The target is large ribosomal subunit protein uL29 from Planctomycetota.

Target sequence: MKARELREMSTEQLEALLRETSEALFRLRIQKQTERLASPMEPRMKRRLIARIKTILNERARAEAQKQGA

Starting antibody Fv, with VH and VL each numbered sequentially: VH: EVQLLESGGGVVQPGGSLRLSCAASGFTFSSSAMNWVRQAPGRGLEWVSAIYSVRGITYYADSVKGRFTISRDNSKNTLYLQMNSLRAEDTAVYYCAKSQTFFVGGVIAVSPAYWGQGTLVTVSS VL: DIVMTQSPLSLPVTPGEPASISCRSSQSLQNSRGNSFLDWYLQKPGQSPQLLIYLASIRYSGVPDRFSGSGSGTDFTLKISRVEAEDVGVYYCMQNRKEPKTFGQGTRLEIK

The predicted pose of the binder on its target:
């Protein structure tokens, strides 16, 4: 998912996506220990998505803190 | 079973303060977006504030910005609304609401789906 | 802020008859994929609001199929195919596209 598409999402939507993606990554790590993955690049792509979501959430947290502190 | 119970409402003079609480159970509170929504007597619903779970980002309606502060204590499963500089127009039943996440065909919707019974705040001289 | 406008504000109906409630937003509620972020709620007398519809057209769990939502962008409709006595209350649309979330004024559905 592209950064532009992520940035149109609400904070609620991003947090929901982050949780879902993190759970899916956890399940893939368990599956990797016991069976062959259908897509070897899938965990890497989920880690990248998680990192992008966290970057956007951190930016928004900083921006909202500045508005309320001002 | 999701349960939400608001408390802390009462009668207060203009310019006064109150703190509302919402006790939560039956779900993982720390991972849920939480909302305050109010309803003035005989009037419609007005969304007041939300606090989100990952970074604790908060949003407010313009009508309460600078006067109200939403917060949460995850160790007590409790949502708060600190209301300062109260005005007559803040008179309302205040509802606590938990958002539900829906995943539909790659689309994410997050909607207030569980609501408490409300607590009445009356601001009168 | 996105302004939500409902019509009618009062809706007397005969049991067994259909009912239709309109909701219009001052800005598009669509994202880049064309999904409209519009919820419908019912507040029965003496009760807290309950979610009926999300994403303009999807019924929430436990909502009877006589309720349907339609529309996109800025114009939305809630329909009840055959009104029952338990459907009495105030119906609200809410935009769930941008903070602050905003509600319509409400439509009071009553039995004639």
């Amino acid at each position: 998912m592209k950064a532009r598409e992520l940035r149109e999402m609400s904070t609620e939507q991003l947090e929901a996506l982050l949780r879902e993606t993190s759970e899916a990554l956890f399940r893939l790590r368990i599956q990797k220990q016991t069976e062959r993955l259908a897509s070897p690049m899938e965990p890497r792509m989920k880690r990248r998505l998680i990192a992008r979501i966290k970057t956007i959430l951190n930016e928004r947290a900083r921006a909202e803190a500045q508005k309320q502190g001002a | 079973e999701v349960q939400l119970l608001e408390s802390g409402g009462g009668v207060v003079q203009p310019g006064g303060s109150l703190r509302l609480s919402c006790a939560a159970s039956g779900f993982t509170f720390s991972s849920s977006a939480m909302n305050w929504v109010r309803q003035a007597p005989g009037r419609g619903l007005e969304w007041v504030s939300a606090i989100y779970s990952v970074r604790g980002i908060t949003y407010y309606a313009d009508s309460v910005k600078g006067r109200f502060t939403i917060s949460r204590d995850n160790s007590k499963n409790t949502l708060y609304l600190q209301m300062n500089s109260l005005r007559a127009e803040d008179t309302a039943v205040y509802y606590c609401a938990k958002s539900q996440t829906f995943f539909v065909g790659g689309v994410i919707a997050v909607s207030p789906a569980y609501w408490g019974q409300g607590t009445l705040v009356t601001v009168s001289s | 802020d996105i302004v939500m406008t409902q019509s009618p504000l009062s809706l007397p109906v005969t049991p067994g008859e259909p009912a239709s409630i309109s909701c219009r937003s001052s800005q598009s509620l669509q994202n880049s994929r064309g999904n409209s972020f519009l919820d419908w709620y019912l507040q029965k007398p003496g009760q807290s609001p309950q979610l009926l519809i999300y994403l303009a057209s999807i019924r929430y769990s436990g909502v009877p199929d006589r309720f349907s939502g339609s529309g996109s962008g800025t114009d939305f409709t809630l329909k009840i195919s055959r009104v029952e006595a338990e459907d009495v209350g105030v119906y609200y649309c809410m935009q769930n596209r941008k903070e602050p979330k905003t509600f319509g004024q409400g439509t009071r559905l009553e039995i004639k």

All structures and binding effects here are computed, and only experiments could confirm them.

What does VH V110Y do to the starting design?

Prediction: It is highly damaging. VH V110, in CDR-H3, rests against E12 and Q13 on a target helix. With tyrosine there, the antibody has no reliable modelled position on the target, perhaps because the ring cannot fit in valine's space.

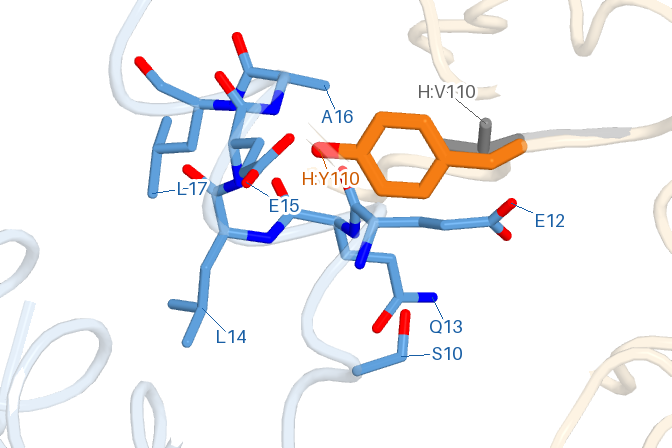
VH V110Y is overlaid on the starting pose near target E12, Q13 and A16, with the old side chain gray, the new one orange and target residues blue. Throughout, dashed lines are the polar contacts of just the one model drawn; the discussion ignores those that don't recur across predictions.

How does VH V110H + VL R33N fare?

Prediction: This mutant is a far poorer predicted binder than the start. It replaces the same valine and the CDR-L1 arginine that forms a salt bridge with target E5. No dependable complex emerges, and either the added bulk or the missing charge could be responsible.

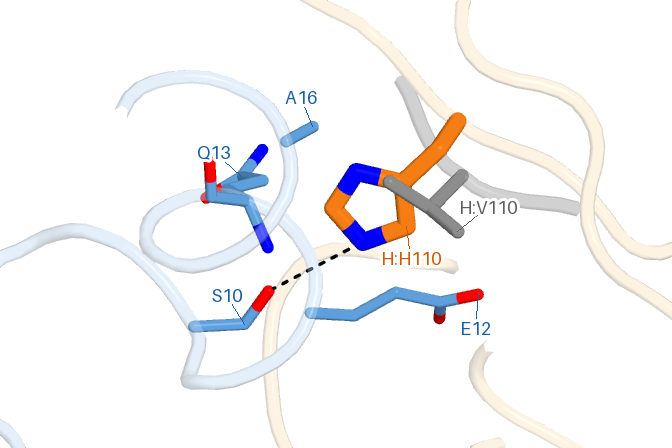
VH V110H is shown beside target E12, Q13 and A16.

What happens with VH V54F?

Prediction: The swap is tolerated, with predicted affinity about level, and is not kept. This CDR-H2 position retains its backbone hydrogen bond to target E15 and its contact with E15 and L18, while the ring reaches target L57 and N58. Its neighbours VH R55 and I57 lose some packing, which may cancel the gain.

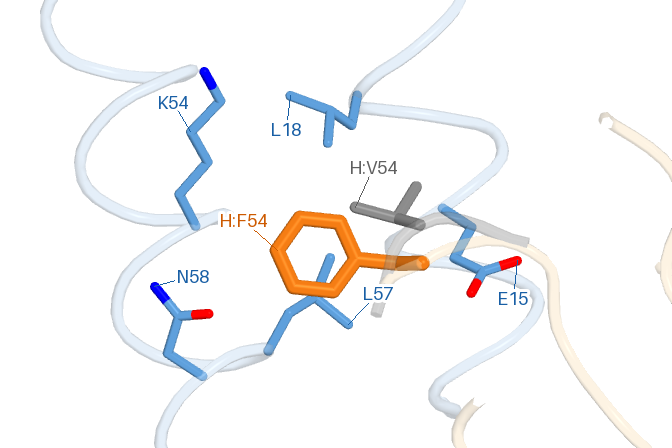
VH V54F is shown among target E15, L18, L57 and N58.

What is the effect of VH F103L + VL N31V + VL R33G?

Prediction: Predicted affinity falls. Leucine in CDR-H3 still touches target E20, and the original VL N31 only grazes target E8, but glycine gives up the salt bridge to target E5. That is a plausible cause, though the swaps are not separated and VH S31 and R55 also lose contacts.

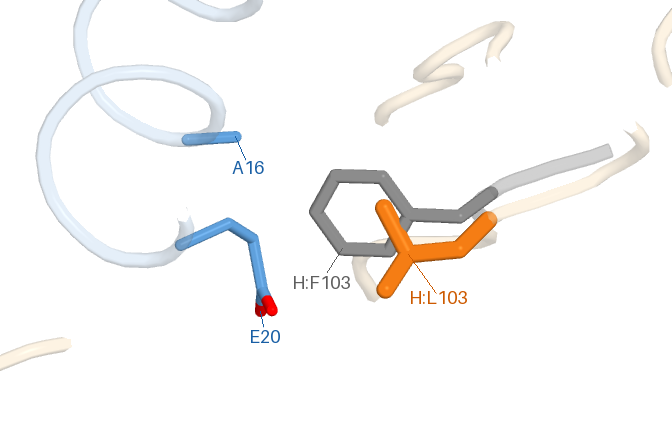
VH F103L is shown with target A16 and E20.

Does VH S53L change anything?

Prediction: It is predicted to be harmless but no better, so the starting design stays. In CDR-H2, serine's side chain hydrogen-bonds to target E15 and R19. Leucine trades those bonds for packing against E15 and keeps the backbone bond, suggesting that the hydroxyl is dispensable.

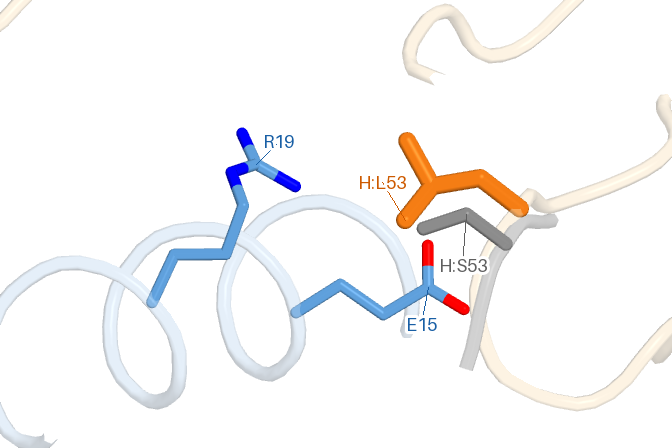
VH S53L is shown next to target E15 and R19.

What about VH S31W + VL F37A?

Prediction: The pair is predicted to be harmful. Tryptophan in CDR-H1 lies against target R19, but the backbone hydrogen bond to that residue disappears. In CDR-L1, alanine lacks the ring that meets target Q13. Either loss could contribute.

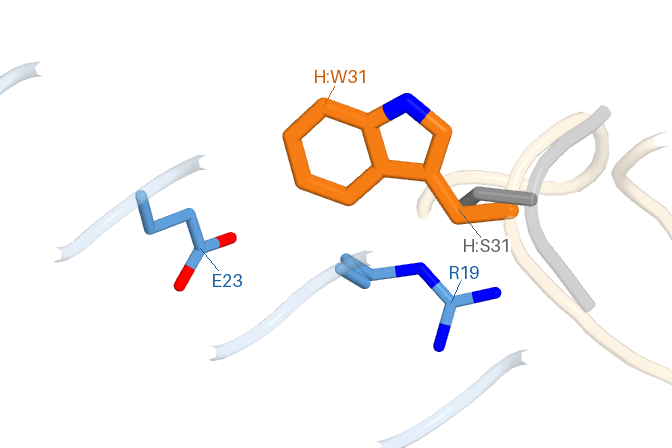
VH S31W is shown near target R19 and E23.

How does VH Y52F + VH V54Y compare with the start?

Prediction: Predicted affinity rises, and this becomes the best design so far. VH F52 keeps contact with target T11 and E12 and adds E15. VH Y54 lies against target L18, K54 and L57 and hydrogen-bonds to N58, while VL E99 gains bonds to the backbone of target T11 and E12. Tyrosine may suit VH 54 because it offers a polar tip as well as the ring that makes little difference in VH V54F, but neither swap is tested alone.

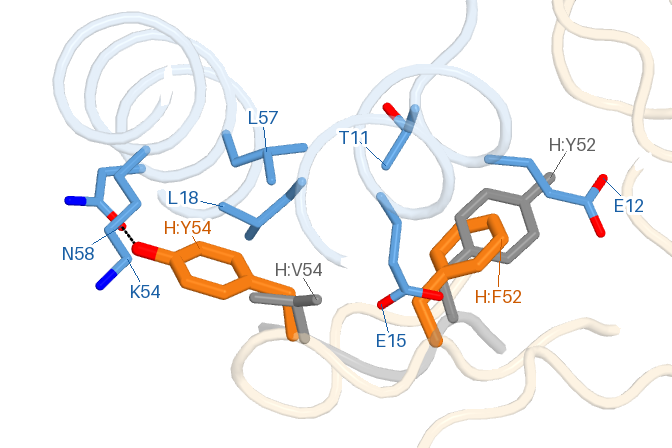
VH Y52F + VH V54Y is shown with target T11, E12, E15, L18, L57 and N58.

What does VH R55K + VL F37A do to that design?

Prediction: The mutant is a poorer predicted binder. Lysine in CDR-H2 preserves the hydrogen bond to target N58 but not arginine's packing, and alanine again loses touch with target Q13. Both mutants carrying VL F37A suffer, which suggests that the ring is useful, although each includes another swap.

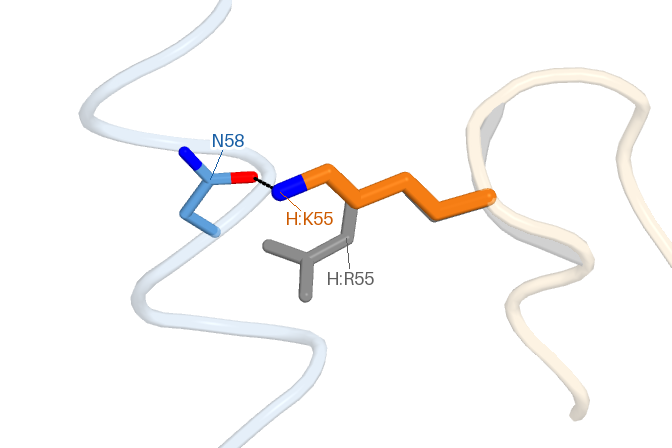
VH R55K is shown beside target N58.

What comes of VH R55S + VH V110W?

Prediction: Predicted affinity falls sharply. Before the swaps, the arginine bonds to target N58 and the valine sits against target E12 and Q13, but the mutant cannot be placed reliably enough to describe new contacts. Crowding at VH 110 would fit the earlier tyrosine and histidine results, though losing the arginine may also count.

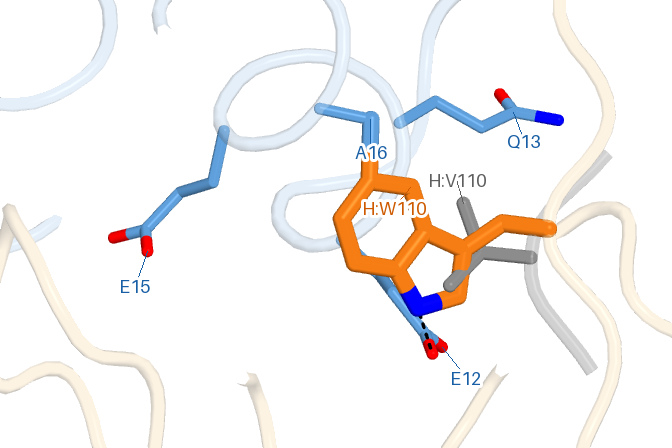
VH V110W is shown with target E12, Q13, E15 and A16.

How does VH S31D + VH F52Y + VH S53P fare?

Prediction: The combination is predicted to be advantageous and becomes the best design so far. VH S31 has only a glancing contact with target R19 in the preceding best design, whereas aspartate packs against it, makes a backbone hydrogen bond and brings a complementary charge. The restored VH Y52 touches target T11, E12 and E15, as phenylalanine does. Proline surrenders serine's hydrogen bonds to target E15 and hardly meets it. This mutant alone cannot divide the credit.

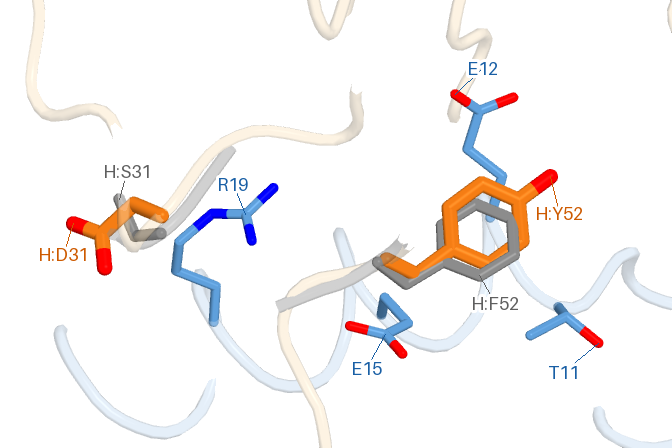
VH S31D + VH F52Y is shown with target T11, E12, E15 and R19.

What if VH P53S puts the serine back?

Prediction: Predicted affinity is lower, so proline stays. Serine regains its backbone and side-chain hydrogen bonds to target E15, while VL E99 loses a bond to the backbone of target E12. This single swap shows that proline is favored in this setting, which the local contacts do not explain. Its rigid ring may hold CDR-H2 in a useful shape.

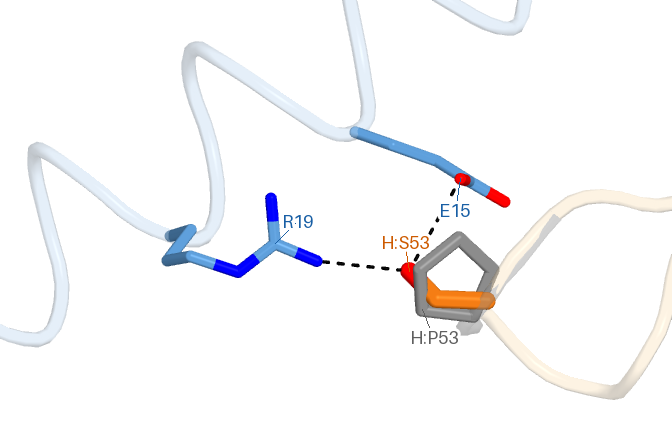
VH P53S is shown near target E15 and R19.

What is the effect of VH Y54R + VH Y59S?

Prediction: The pair is predicted to be very damaging. Arginine forms a salt bridge with target E15 but abandons tyrosine's contacts with target L18, K54, L57 and N58. Serine at VH 59, also in CDR-H2, loses the hydrogen bond to target T11 and the packing against T11 and E64. New charge pairing seems a poor substitute for the surface these two rings cover.

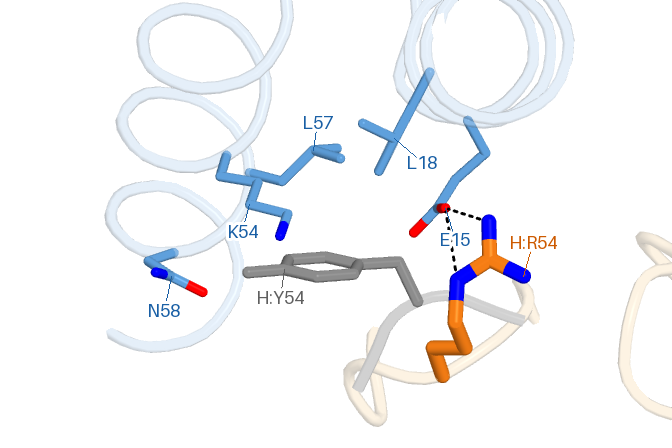
VH Y54R is shown among target E15, L18, K54, L57 and N58.

What happens with VL K101Y?

Prediction: The swap is predicted to be helpful and joins the best design so far. In CDR-L3, lysine's salt bridge to target E12 gives way to a hydrogen bond from tyrosine, and VH I108 gains contact with target A16. A stiffer, uncharged partner for the glutamate may cost less to hold in place and remove from water than a flexible lysine.

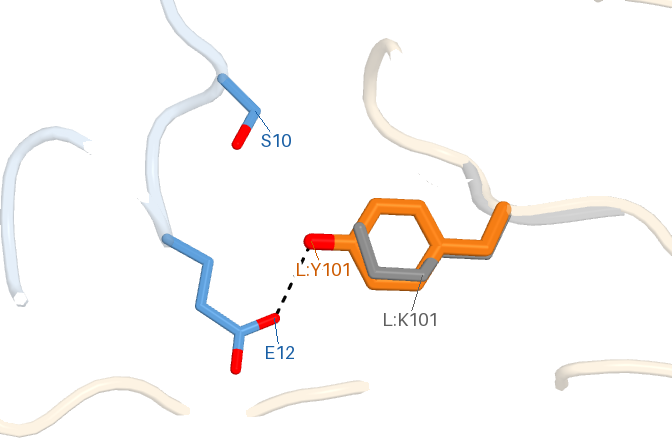
VL K101Y is shown beside target S10 and E12.

Does VH V110L make a difference?

Prediction: Predicted affinity falls. Leucine keeps valine's contacts with target E12 and Q13 and also reaches A16, so lost contact is not the explanation. The site may simply fit valine's compact shape better than a longer side chain.

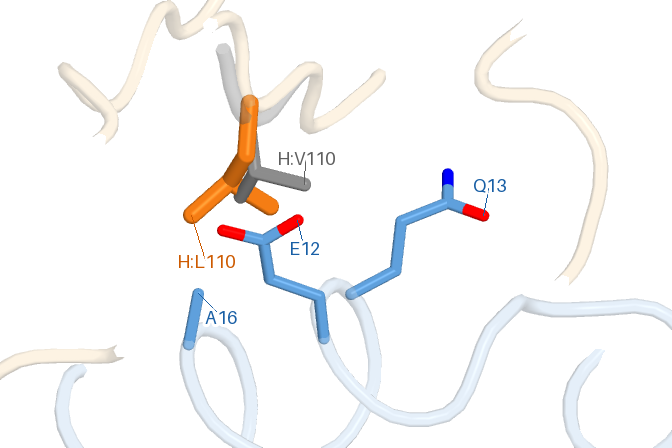
VH V110L is shown with target E12, Q13 and A16.

What comes of VH Y52S + VL R97S?

Prediction: Predicted affinity is much lower. Serine at VH 52 hydrogen-bonds to target E15 but no longer covers T11 and E12. In CDR-L3, the other serine loses arginine's salt bridge to target E8 and its bond to that residue's backbone. VH Y54 also parts from target L57 and N58. Shrinking both side chains probably removes too much support, though their shares are unknown.

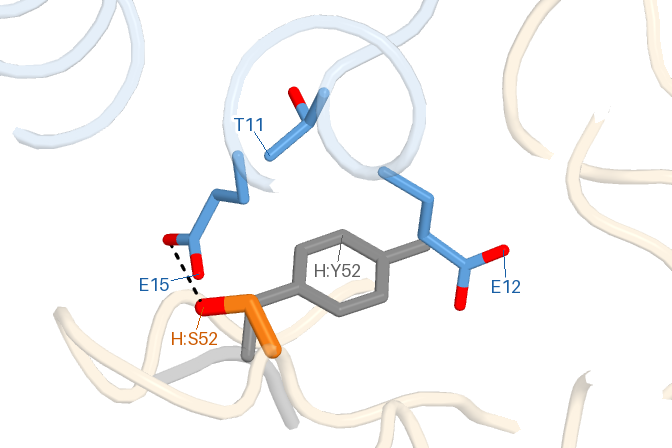
VH Y52S is shown beside target T11, E12 and E15.

What about VH D31L + VH I57V + VH V110T?

Prediction: This mutant is a poorer predicted binder. Leucine loses the salt bridge that VH D31 now makes with target R19, leaving a backbone hydrogen bond. The shorter valine in CDR-H2 still touches target A61 but no longer T11 or L57. Threonine hydrogen-bonds to target E12 but lets go of Q13. Each swap gives something up, so none can be singled out.

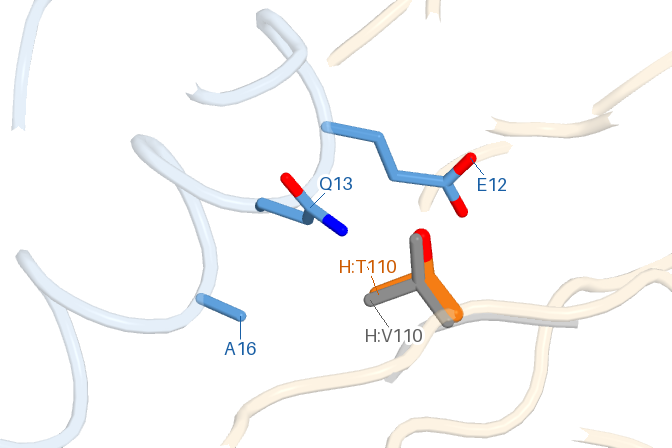
VH V110T is shown near target E12, Q13 and A16.

How does VH Y52R + VL Y101F fare?

Prediction: The pair is predicted to be very harmful. Arginine still lies against target T11, E12 and E15 and adds a salt bridge to E12. Phenylalanine touches target S10 and E12 but lacks the hydroxyl that bonds to E12, and VH A33 loses contact with that glutamate too. A charge may be hard to accommodate at VH 52, or the missing hydrogen bond may matter, or both.

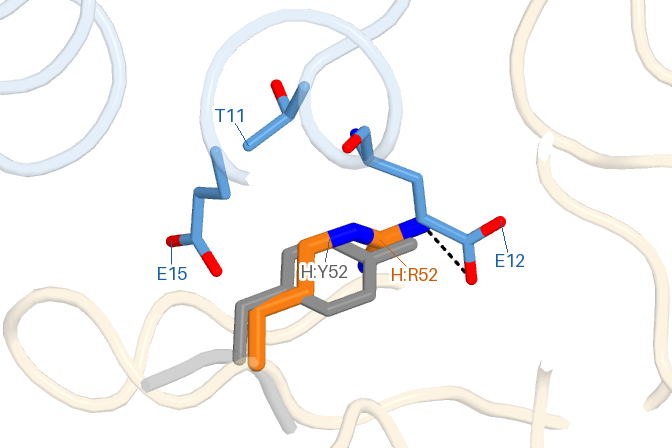
VH Y52R is shown with target T11, E12 and E15.

Which design is best overall?

Prediction: It is the one carrying VH S31D + VH S53P + VH V54Y + VL K101Y, a far better predicted binder than the start, with a confidently modelled interface.

Final sequence: VH: EVQLLESGGGVVQPGGSLRLSCAASGFTFSDSAMNWVRQAPGRGLEWVSAIYPYRGITYYADSVKGRFTISRDNSKNTLYLQMNSLRAEDTAVYYCAKSQTFFVGGVIAVSPAYWGQGTLVTVSS VL: DIVMTQSPLSLPVTPGEPASISCRSSQSLQNSRGNSFLDWYLQKPGQSPQLLIYLASIRYSGVPDRFSGSGSGTDFTLKISRVEAEDVGVYYCMQNRKEPYTFGQGTRLEIK

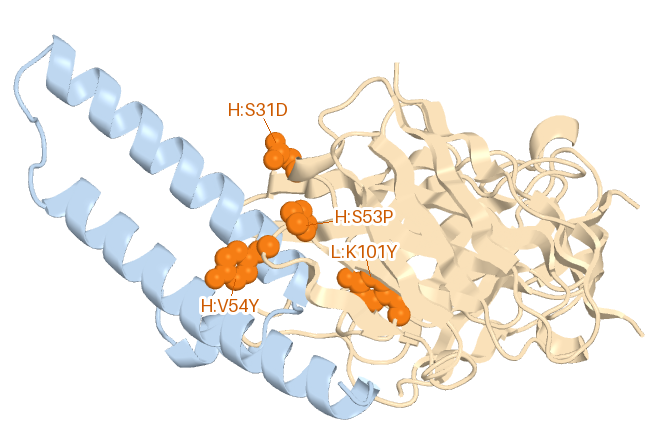
The final complex is shown with the target pale blue, the antibody pale orange and the side chains that differ from the start as orange spheres.

What does this target want from a binder?

The predictions favor tyrosines that cover its helices or hydrogen-bond to them: VH Y54 across target L18, L57 and N58, VH Y52 and Y59 around target T11, and VL Y101 at target E12, although phenylalanine also appears workable at VH 52. Single swaps support proline over serine at VH 53, compact valine at VH 110 and tyrosine over lysine at VL 101. Combined swaps suggest, less directly, keeping the packing of VH R55, VH I57 and VL F37, along with the charge pairs of VH D31 with target R19, VL R33 with target E5 and VL R97 with target E8.

The predictions argue against larger side chains at VH 110, especially rings, and against trimming the interface's aromatic residues to serine or alanine. They also give no support to adding positive charge just because a glutamate is near: the mutants with arginine at VH 52 or VH 54, each carrying a second swap, gain a salt bridge yet are far poorer predicted binders.